The target is a periplasmic binding protein domain-containing protein from an Acidobacteriota bacterium.

Target sequence, possibly a single domain: MICRMKRLRVVVSLITQDNDFQVEQAAAAEDAARKLGVDVEILYADSDSIQQSQQVLSFVKAKPESRPDGIILEPVGGPALPQVARAAVAENIAWVVLNRDIGYVKELRNKFSAPFFL

Starting nanobody, numbered sequentially along its chain: QVQLVESGGGLVQPGGSLRLSCAASGFTFSRHVLGWFRQDPGKEREFVAALDAYDGSTAYADSVKGRFTISRDNAKNTLYLQMNNPKPEDTAVYYCARALFTRIDDNPDLYAYWGQGTQVTVSS

Predicted complex (target, then binder):
């Protein structure tokens, strides 16, 4: 019947939903995804870097039919999940970090053909 | 925290009707895709119907088309399944689910959040 084009799937991992900025950020991401024809899933780490790592890693290790094409991370902590980033890039998942912690990004760009980093 | 709570199950006679409800919380209901699945003991979950709460688009399994209607009330964060003219083969536990992403799909692996289920029994 309808043969739909595959849409990109993006996971957005945010620190919390406890303030107006974060609520607006999530709403803007959902609206943008609809406008762009991108499938999105928003995760909230509740300001817990271990929870953030576990949430994001579960998508990196998901079966292909539920695995995202990209992950946008607002990191709870300064390192921005370097081990999870490495695992994601190895699976050809785009890895985008908000708030400019780029210590490991250059090294990963040199090793992998992932679409891009921030 | 995403929560889905089904209600409205019970015993129904063939040819009667029954309406299932799914109360949703922990996410922006009007921006997501939700669906109904059903399961017999020892079998895989079977797709029944899905609805994109954003634009109202729907999809149905062939076995229920014309008999079941999926709907929602965005103001109440509630998904419904109207089951008209049920048959004995519709007997199952019915689950409400929210899709992982914002797309209608009949594959249960693309739904991550599930309710506890509600039993529907169609007398034979």
């Amino acid at each position: 019947m309808i043969c739909r084009m595959k849409r990109l799937r993006v996971v957005v991992s945010l620190i919390t939903q406890d303030n107006d900025f974060q609520v607006e950020q999530a709403a803007a991401a959902e609206d943008a995804a609809r406008k762009l024809g991108v499938d999105v899933e928003i995760l909230y780490a509740d300001s817990d870097s271990i929870q953030q790592s576990q949430q994001v890693l579960s998508f990196v290790k998901a079966k292909p039919e539920s695995r995202p094409d990209g992950i946008i991370l607002e990191p709870v902590g300064g390192p921005a999940l370097p081990q999870v980033a490495r695992a994601a890039v190895a699976e050809n998942i785009a890895w985008v970090v908000l708030n400019r912690d780029i210590g490991y990004v250059k090294e990963l760009r040199n090793k992998f053909s992932a679409p891009f980093f921030l | 925290q995403v929560q889905l709570v089904e209600s409205g199950g019970g015993l129904v006679q063939p040819g009667g009707s029954l309406r299932l409800s799914c109360a949703a919380s922990g996410f922006t209901f009007s921006r997501h895709v939700l669906g109904w699945f059903r399961q017999d003991p020892g079998k895989e979950r079977e797709f029944v119907a899905a609805l994109d709460a954003y634009d109202g688009s729907t999809a149905y399994a062939d076995s229920v088309k014309g008999r079941f209607t999926i709907s929602r009330d965005n103001a109440k964060n509630t998904l419904y399944l109207q089951m008209n003219n049920p048959k004995p083969e519709d007997t199952a536990v019915y689950y409400c689910a929210r899709a992982l992403f914002t797309r209608i799909d009949d594959n249960p692996d693309l739904y991550a959040y599930w309710g506890q289920g509600t039993q529907v029994t169609v007398s034979s």

All structures and effects described here are computed rather than measured.

L100H is predicted to weaken binding greatly. In the starting design, which is the first template, L100 of the binder's CDR3 rests against F59 on a target helix. With histidine there, the complex has no reliable modelled arrangement. A polar ring is probably a poor substitute for leucine against a hydrophobic phenyl group, and the swap is dropped.

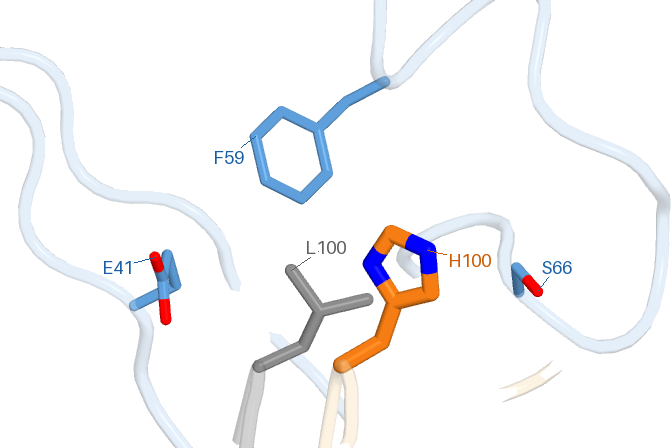
L100H near target E41, F59 and S66, with the old side chain in gray, the new one in orange and target residues in blue. In every panel, a dashed line is a polar contact in that particular model; the text follows the consensus of the predictions, so the two can differ.

Under T102N, the modelled interface with the target becomes stronger. T102 in CDR3 lies against target R34, whereas asparagine only grazes E30, R34 and V40. Next door, binder F101 gains a backbone hydrogen bond to target E41, while binder Y113 loses its hydrogen bond to that residue. The benefit may come from how the loop settles rather than from the asparagine's own contacts. This mutant becomes the template.

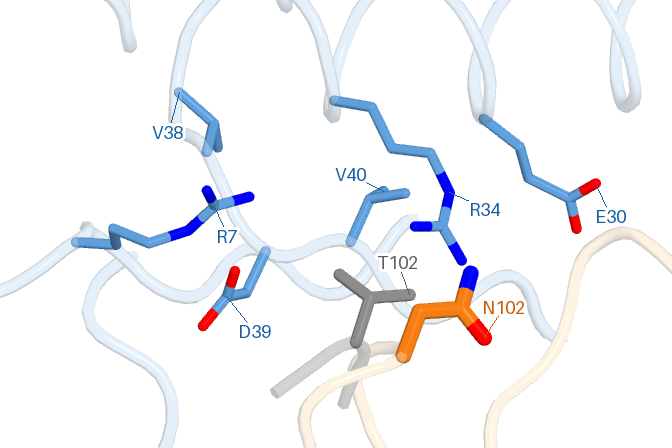
T102N with target R7, E30, R34, V38, D39 and V40.

R31K is expected to make the binder less potent at binding than the template. R31 in CDR1 forms a salt bridge with target D31 and a backbone hydrogen bond to target R34, and it leans on A27 in the same helix. Lysine keeps both polar interactions but loses A27, and binder R103 shifts from target R7 toward R9. Charge alone seems insufficient here, so arginine, with its broader tip, stays.

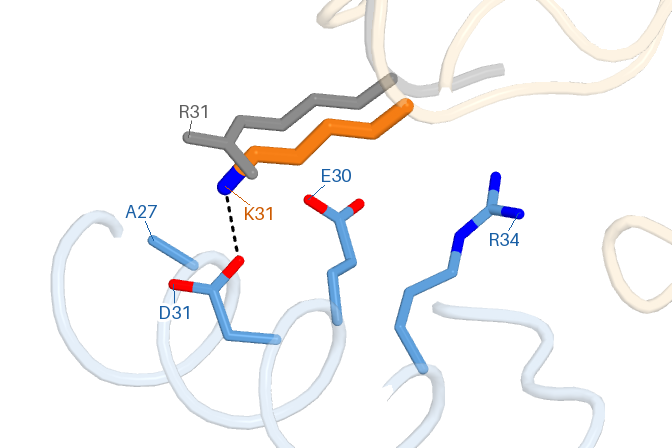
R31K beside target A27, E30, D31 and R34.

For R103L, the predicted outcome is a loss of affinity. R103 in CDR3 lies against target D39 and R7, close to the positive charge of the latter. Leucine removes that possible repulsion and touches R9 and D39, while binder F101 picks up target P68. Even so, a long cationic side chain apparently suits the acidic D39 better than a hydrocarbon does, and R103 is kept.

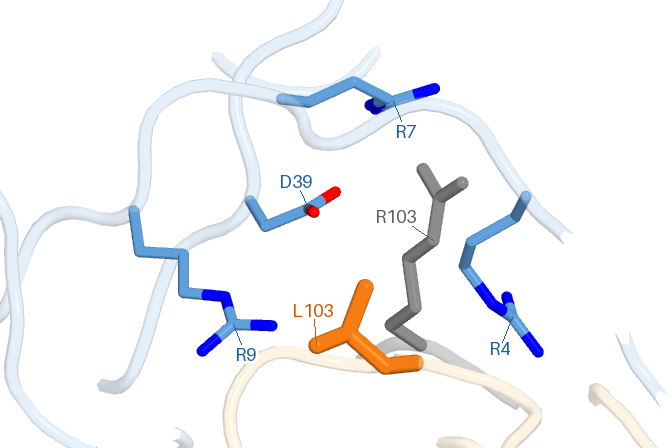
R103L among target R4, R7, R9 and D39.

After F101L, the binder is predicted to show a large loss in affinity relative to the template. F101 in CDR3 touches target R9, V11, D39, V40 and E41 on the strands, as well as F59. The leucine mutant cannot be placed on the target with confidence. Leucine is hydrophobic too, but it probably lacks the size and flat face to span this patch, so the template is unchanged.

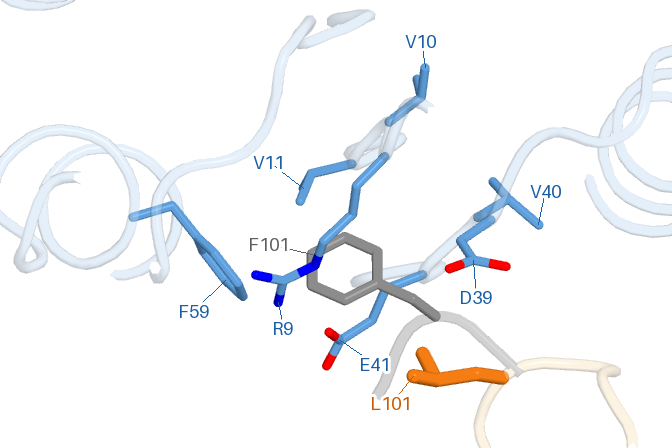
F101L against target R9, V10, V11, D39, V40, E41 and F59.

F101E sharply weakens predicted binding. The phenylalanine's broad set of contacts again gives way to an uncertain binding arrangement. Glutamate could in principle pair with target R9, but it would also bring a negative charge near D39 and E41 and leave V11 and F59 without a hydrophobic partner. The swap is discarded.

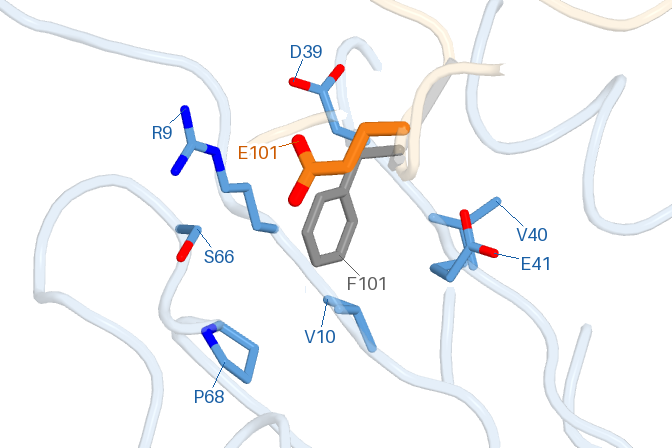
F101E, laid onto the earlier design's pose, with target R9, V10, D39, V40, E41, S66 and P68.

With N107R, the interface is predicted to grow stronger. N107 in CDR3 only brushes target E65. The arginine sits near target R4 and R9, where like charges should repel, so its own contacts do not explain the gain. Binder R103 does acquire a hydrogen bond to the backbone of target C3, which hints at an indirect effect on the target's N-terminal loop. N107R joins T102N in the template.

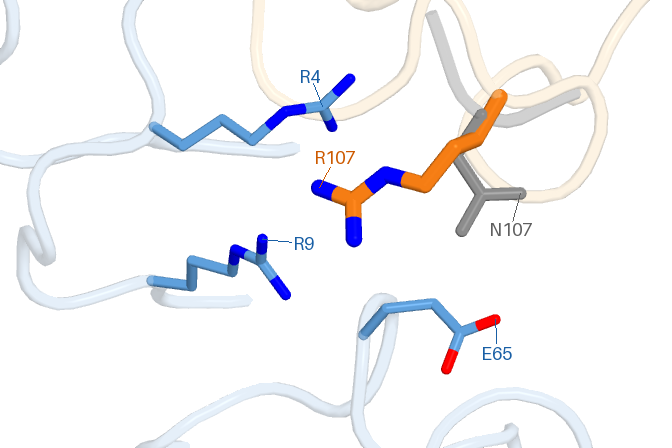
N107R near target R4, R9 and E65.

D52Q is expected to leave the binder far less potent at binding than the template. D52 in CDR2 makes a salt bridge with R34 on the target helix. Glutamine is longer and neutral, and the mutant has no dependable modelled placement. The likely reading is that this charge pair helps hold the binder in position, so D52 remains.

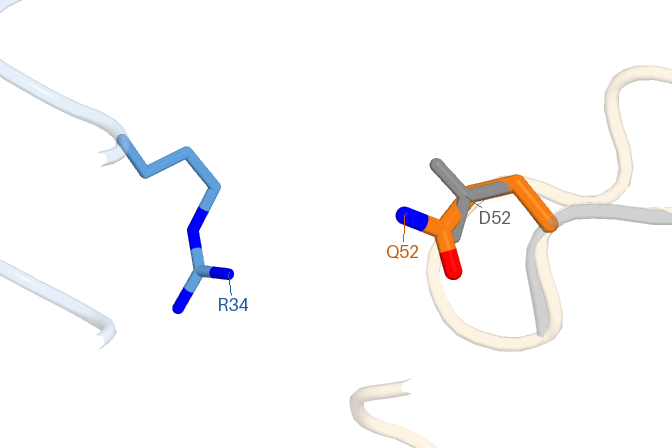
D52Q facing target R34.

For D109I, the prediction is a gain of affinity. D109 in CDR3 forms a salt bridge with target K63 but also sits near the negative E65 in the same loop. Isoleucine gives up the bridge and rests against K63 instead. Relief from repulsion, together with nonpolar contact along the lysine, may be worth more than a salt bridge in such mixed surroundings. The swap enters the template.

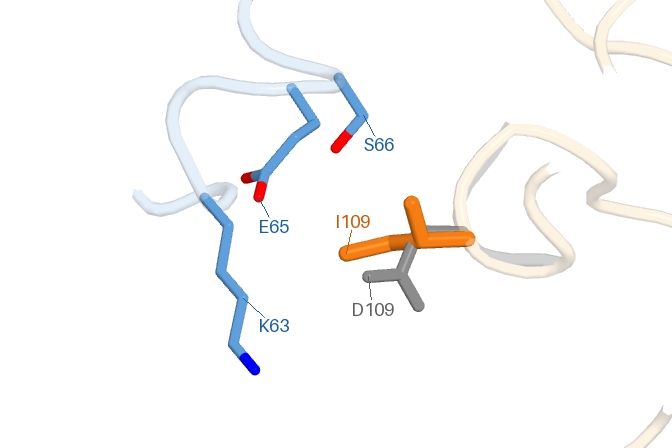
D109I beside target K63, E65 and S66.

After L100F, the modelled affinity falls far below the template's. L100 now touches both E41 and F59 of the target, and phenylalanine keeps only F59. Since histidine also fares badly here, the site seems to need leucine's shape, with a flat ring fitting poorly whether it is polar or not. Leucine stays.

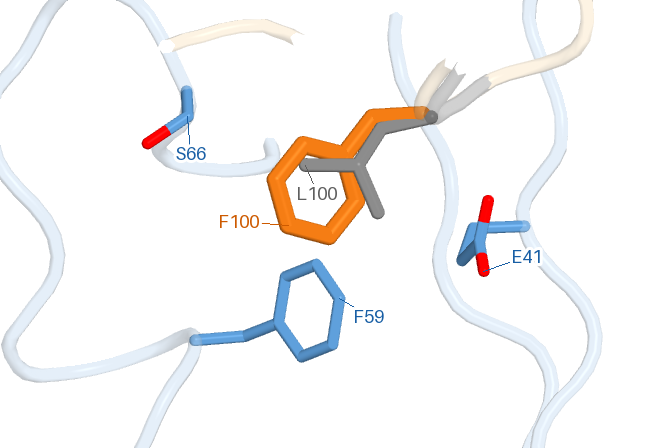
L100F with target E41, F59 and S66.

H32K is predicted to improve binding. H32 in CDR1 makes a hydrogen bond to E30 on the target helix, and lysine turns this into a salt bridge. Binder F101 also gains contact with target P68. Unlike histidine, lysine is dependably positive at neutral pH, which plausibly makes it the better partner for glutamate. The template now carries T102N/N107R/D109I/H32K.

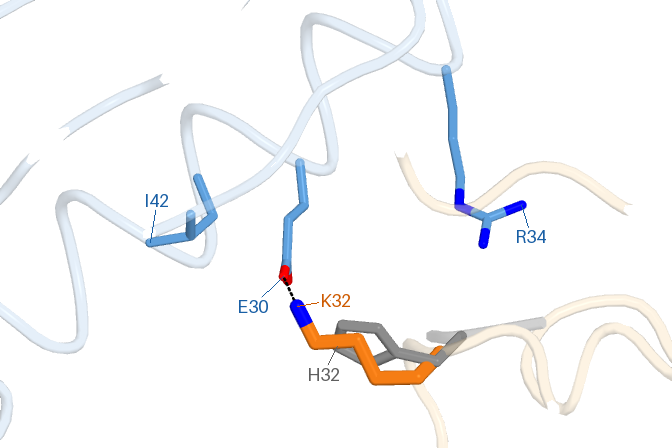
H32K near target E30, R34 and I42.

Under L110V, the computed interface becomes weaker. L110 in CDR3 rests on target S66, but the shorter valine touches E65 instead, as binder I109 now does too. Binder N102 gains a hydrogen bond to target E30, and binder R107 moves away from target R9, yet neither change compensates. Contact with S66 may depend on leucine's shape, and the swap is not kept.

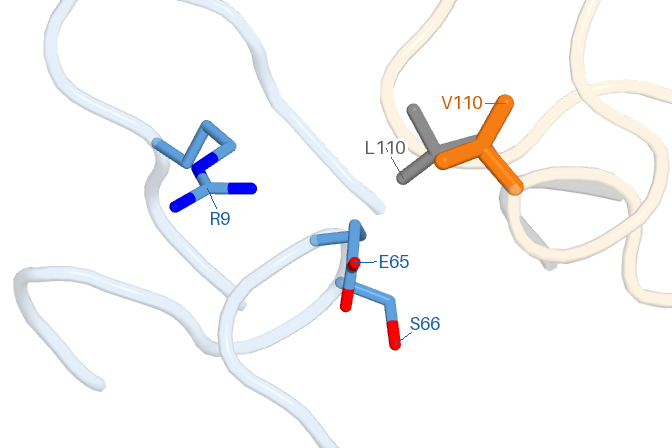
L110V with target R9, E65 and S66.

F101W is predicted to render the binder less potent at binding than the template. Tryptophan keeps all of phenylalanine's partners and adds target S66, but the backbone hydrogen bond to target E41 disappears. Binder R103 also loses its packing against target D39, and binder I109 shifts from target K63 to E65. The drop is milder than with leucine or glutamate, suggesting that an aromatic ring suits the site but a larger one displaces its neighbours. F101 is retained.

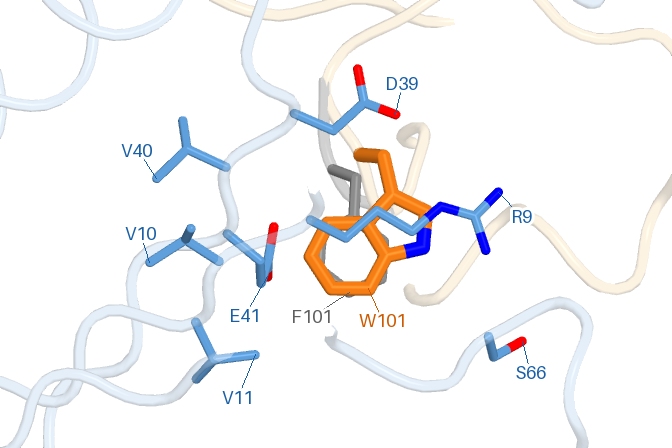
F101W against target R9, V10, V11, D39, V40, E41 and S66.

For L110I, the expected result is lower affinity. Like valine, isoleucine trades target S66 for E65, and binder I109 again touches E65. Binder F101 also loses target P68. Isoleucine is the same size as leucine, so the likelier common cause is that both replacements branch right next to the backbone. The template keeps L110.

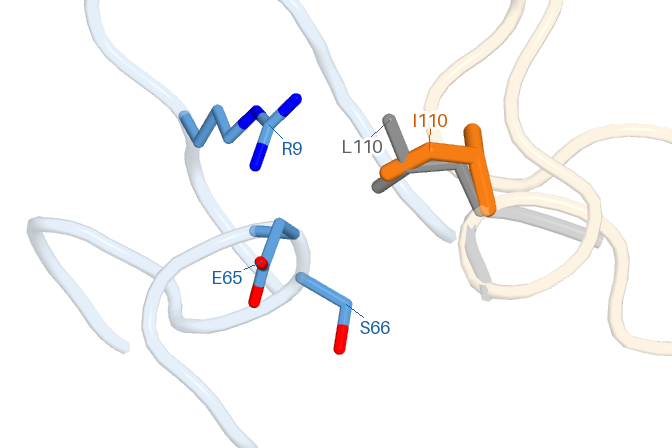
L110I with target R9, E65 and S66.

After R103I, the binder shows a predicted loss in affinity against the template. By now R103 forms a salt bridge with target D39 and a hydrogen bond to the backbone of target M5. Isoleucine can make neither and simply touches R9 and D39. Binder A59 also loses target I2, and binder D105 loses its salt bridge with target R4. As with leucine, a nonpolar side chain seems unable to replace arginine's reach and charge, so R103 stays.

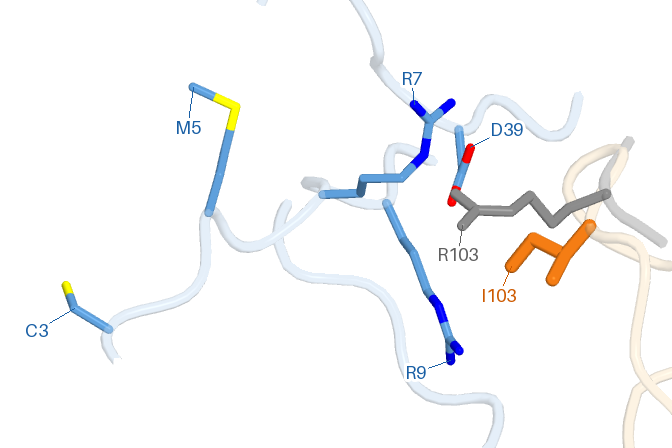
R103I among target C3, M5, R7, R9 and D39.

R107M weakens binding in the prediction. Methionine leaves the positive neighbourhood of target R4 and R9 and settles against E65, but binder A59 loses target I2 and binder R103 loses its hydrogen bond to target M5. Both asparagine and methionine thus touch E65 and trail arginine. Arginine may help indirectly, by favoring a loop arrangement that engages the target's N-terminus, and it is kept.

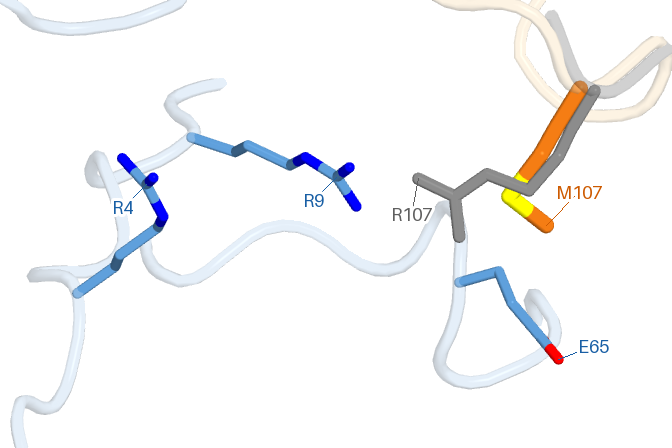
R107M near target R4, R9 and E65.

With D55P, the interface is expected to weaken. D55 in CDR2 makes only glancing contact with target R34, and proline has no consistent target partner. Two backbone hydrogen bonds vanish elsewhere, from binder R31 to target R34 and from binder R103 to target M5. Proline restricts the backbone and removes a negative charge near R34, and either change could unsettle the fit. The swap is dropped.

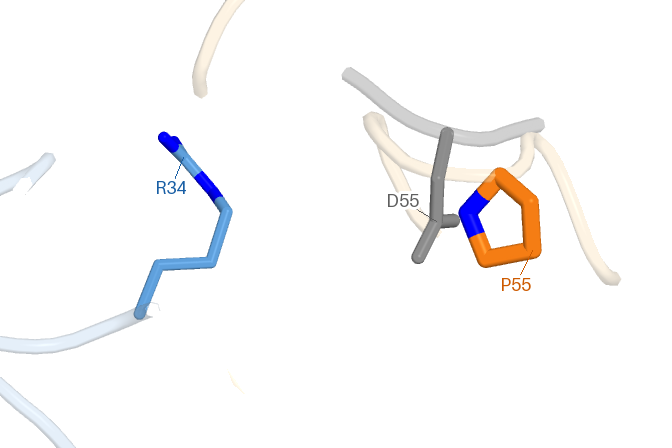
D55P beside target R34.

The best design overall is H32K/T102N/N107R/D109I, which has a confidently modelled interface and is predicted to bind far better than the starting nanobody.

Final sequence: QVQLVESGGGLVQPGGSLRLSCAASGFTFSRKVLGWFRQDPGKEREFVAALDAYDGSTAYADSVKGRFTISRDNAKNTLYLQMNNPKPEDTAVYYCARALFNRIDDRPILYAYWGQGTQVTVSS

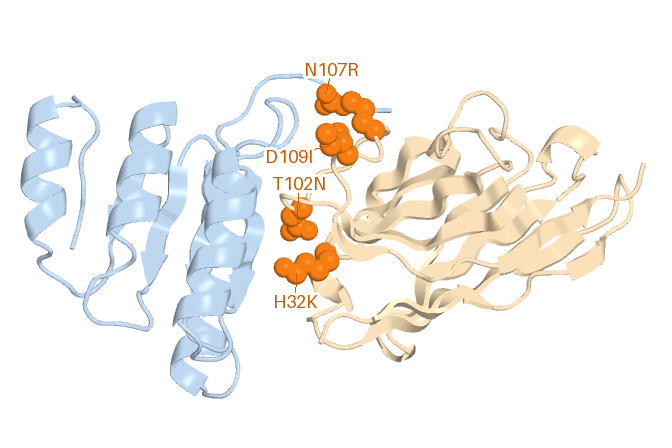
The whole final complex, with the target in pale blue, the binder in pale orange and side chains that differ from the start as orange spheres.

The predictions favor a binder built around a closely fitted hydrophobic pair in CDR3. Phenylalanine at binder position 101 covers the target's strands and reaches F59 and P68, while leucine at 100 meets target E41 and F59. Rings at 100, and smaller, charged or bulkier side chains at 101, are disfavored.

Along the target helix, the predictions favor complementary charges: binder R31 and K32 for target D31 and E30, and binder D52 for target R34. Shortening R31 to lysine, neutralizing D52 or placing proline at binder position 55 all lower the computed affinity.

Elsewhere in CDR3, arginine at 103 is preferred over hydrophobic residues and links target D39 to the N-terminal loop, where binder D105 and D106 pair with target R4. Facing the target loop that holds K63, E65 and S66, the predictions favor isoleucine over aspartate at binder position 109, and leucine over valine or isoleucine at 110. Binder N102 and R107 are also favored, apparently for their influence on neighbouring residues more than for their own contacts.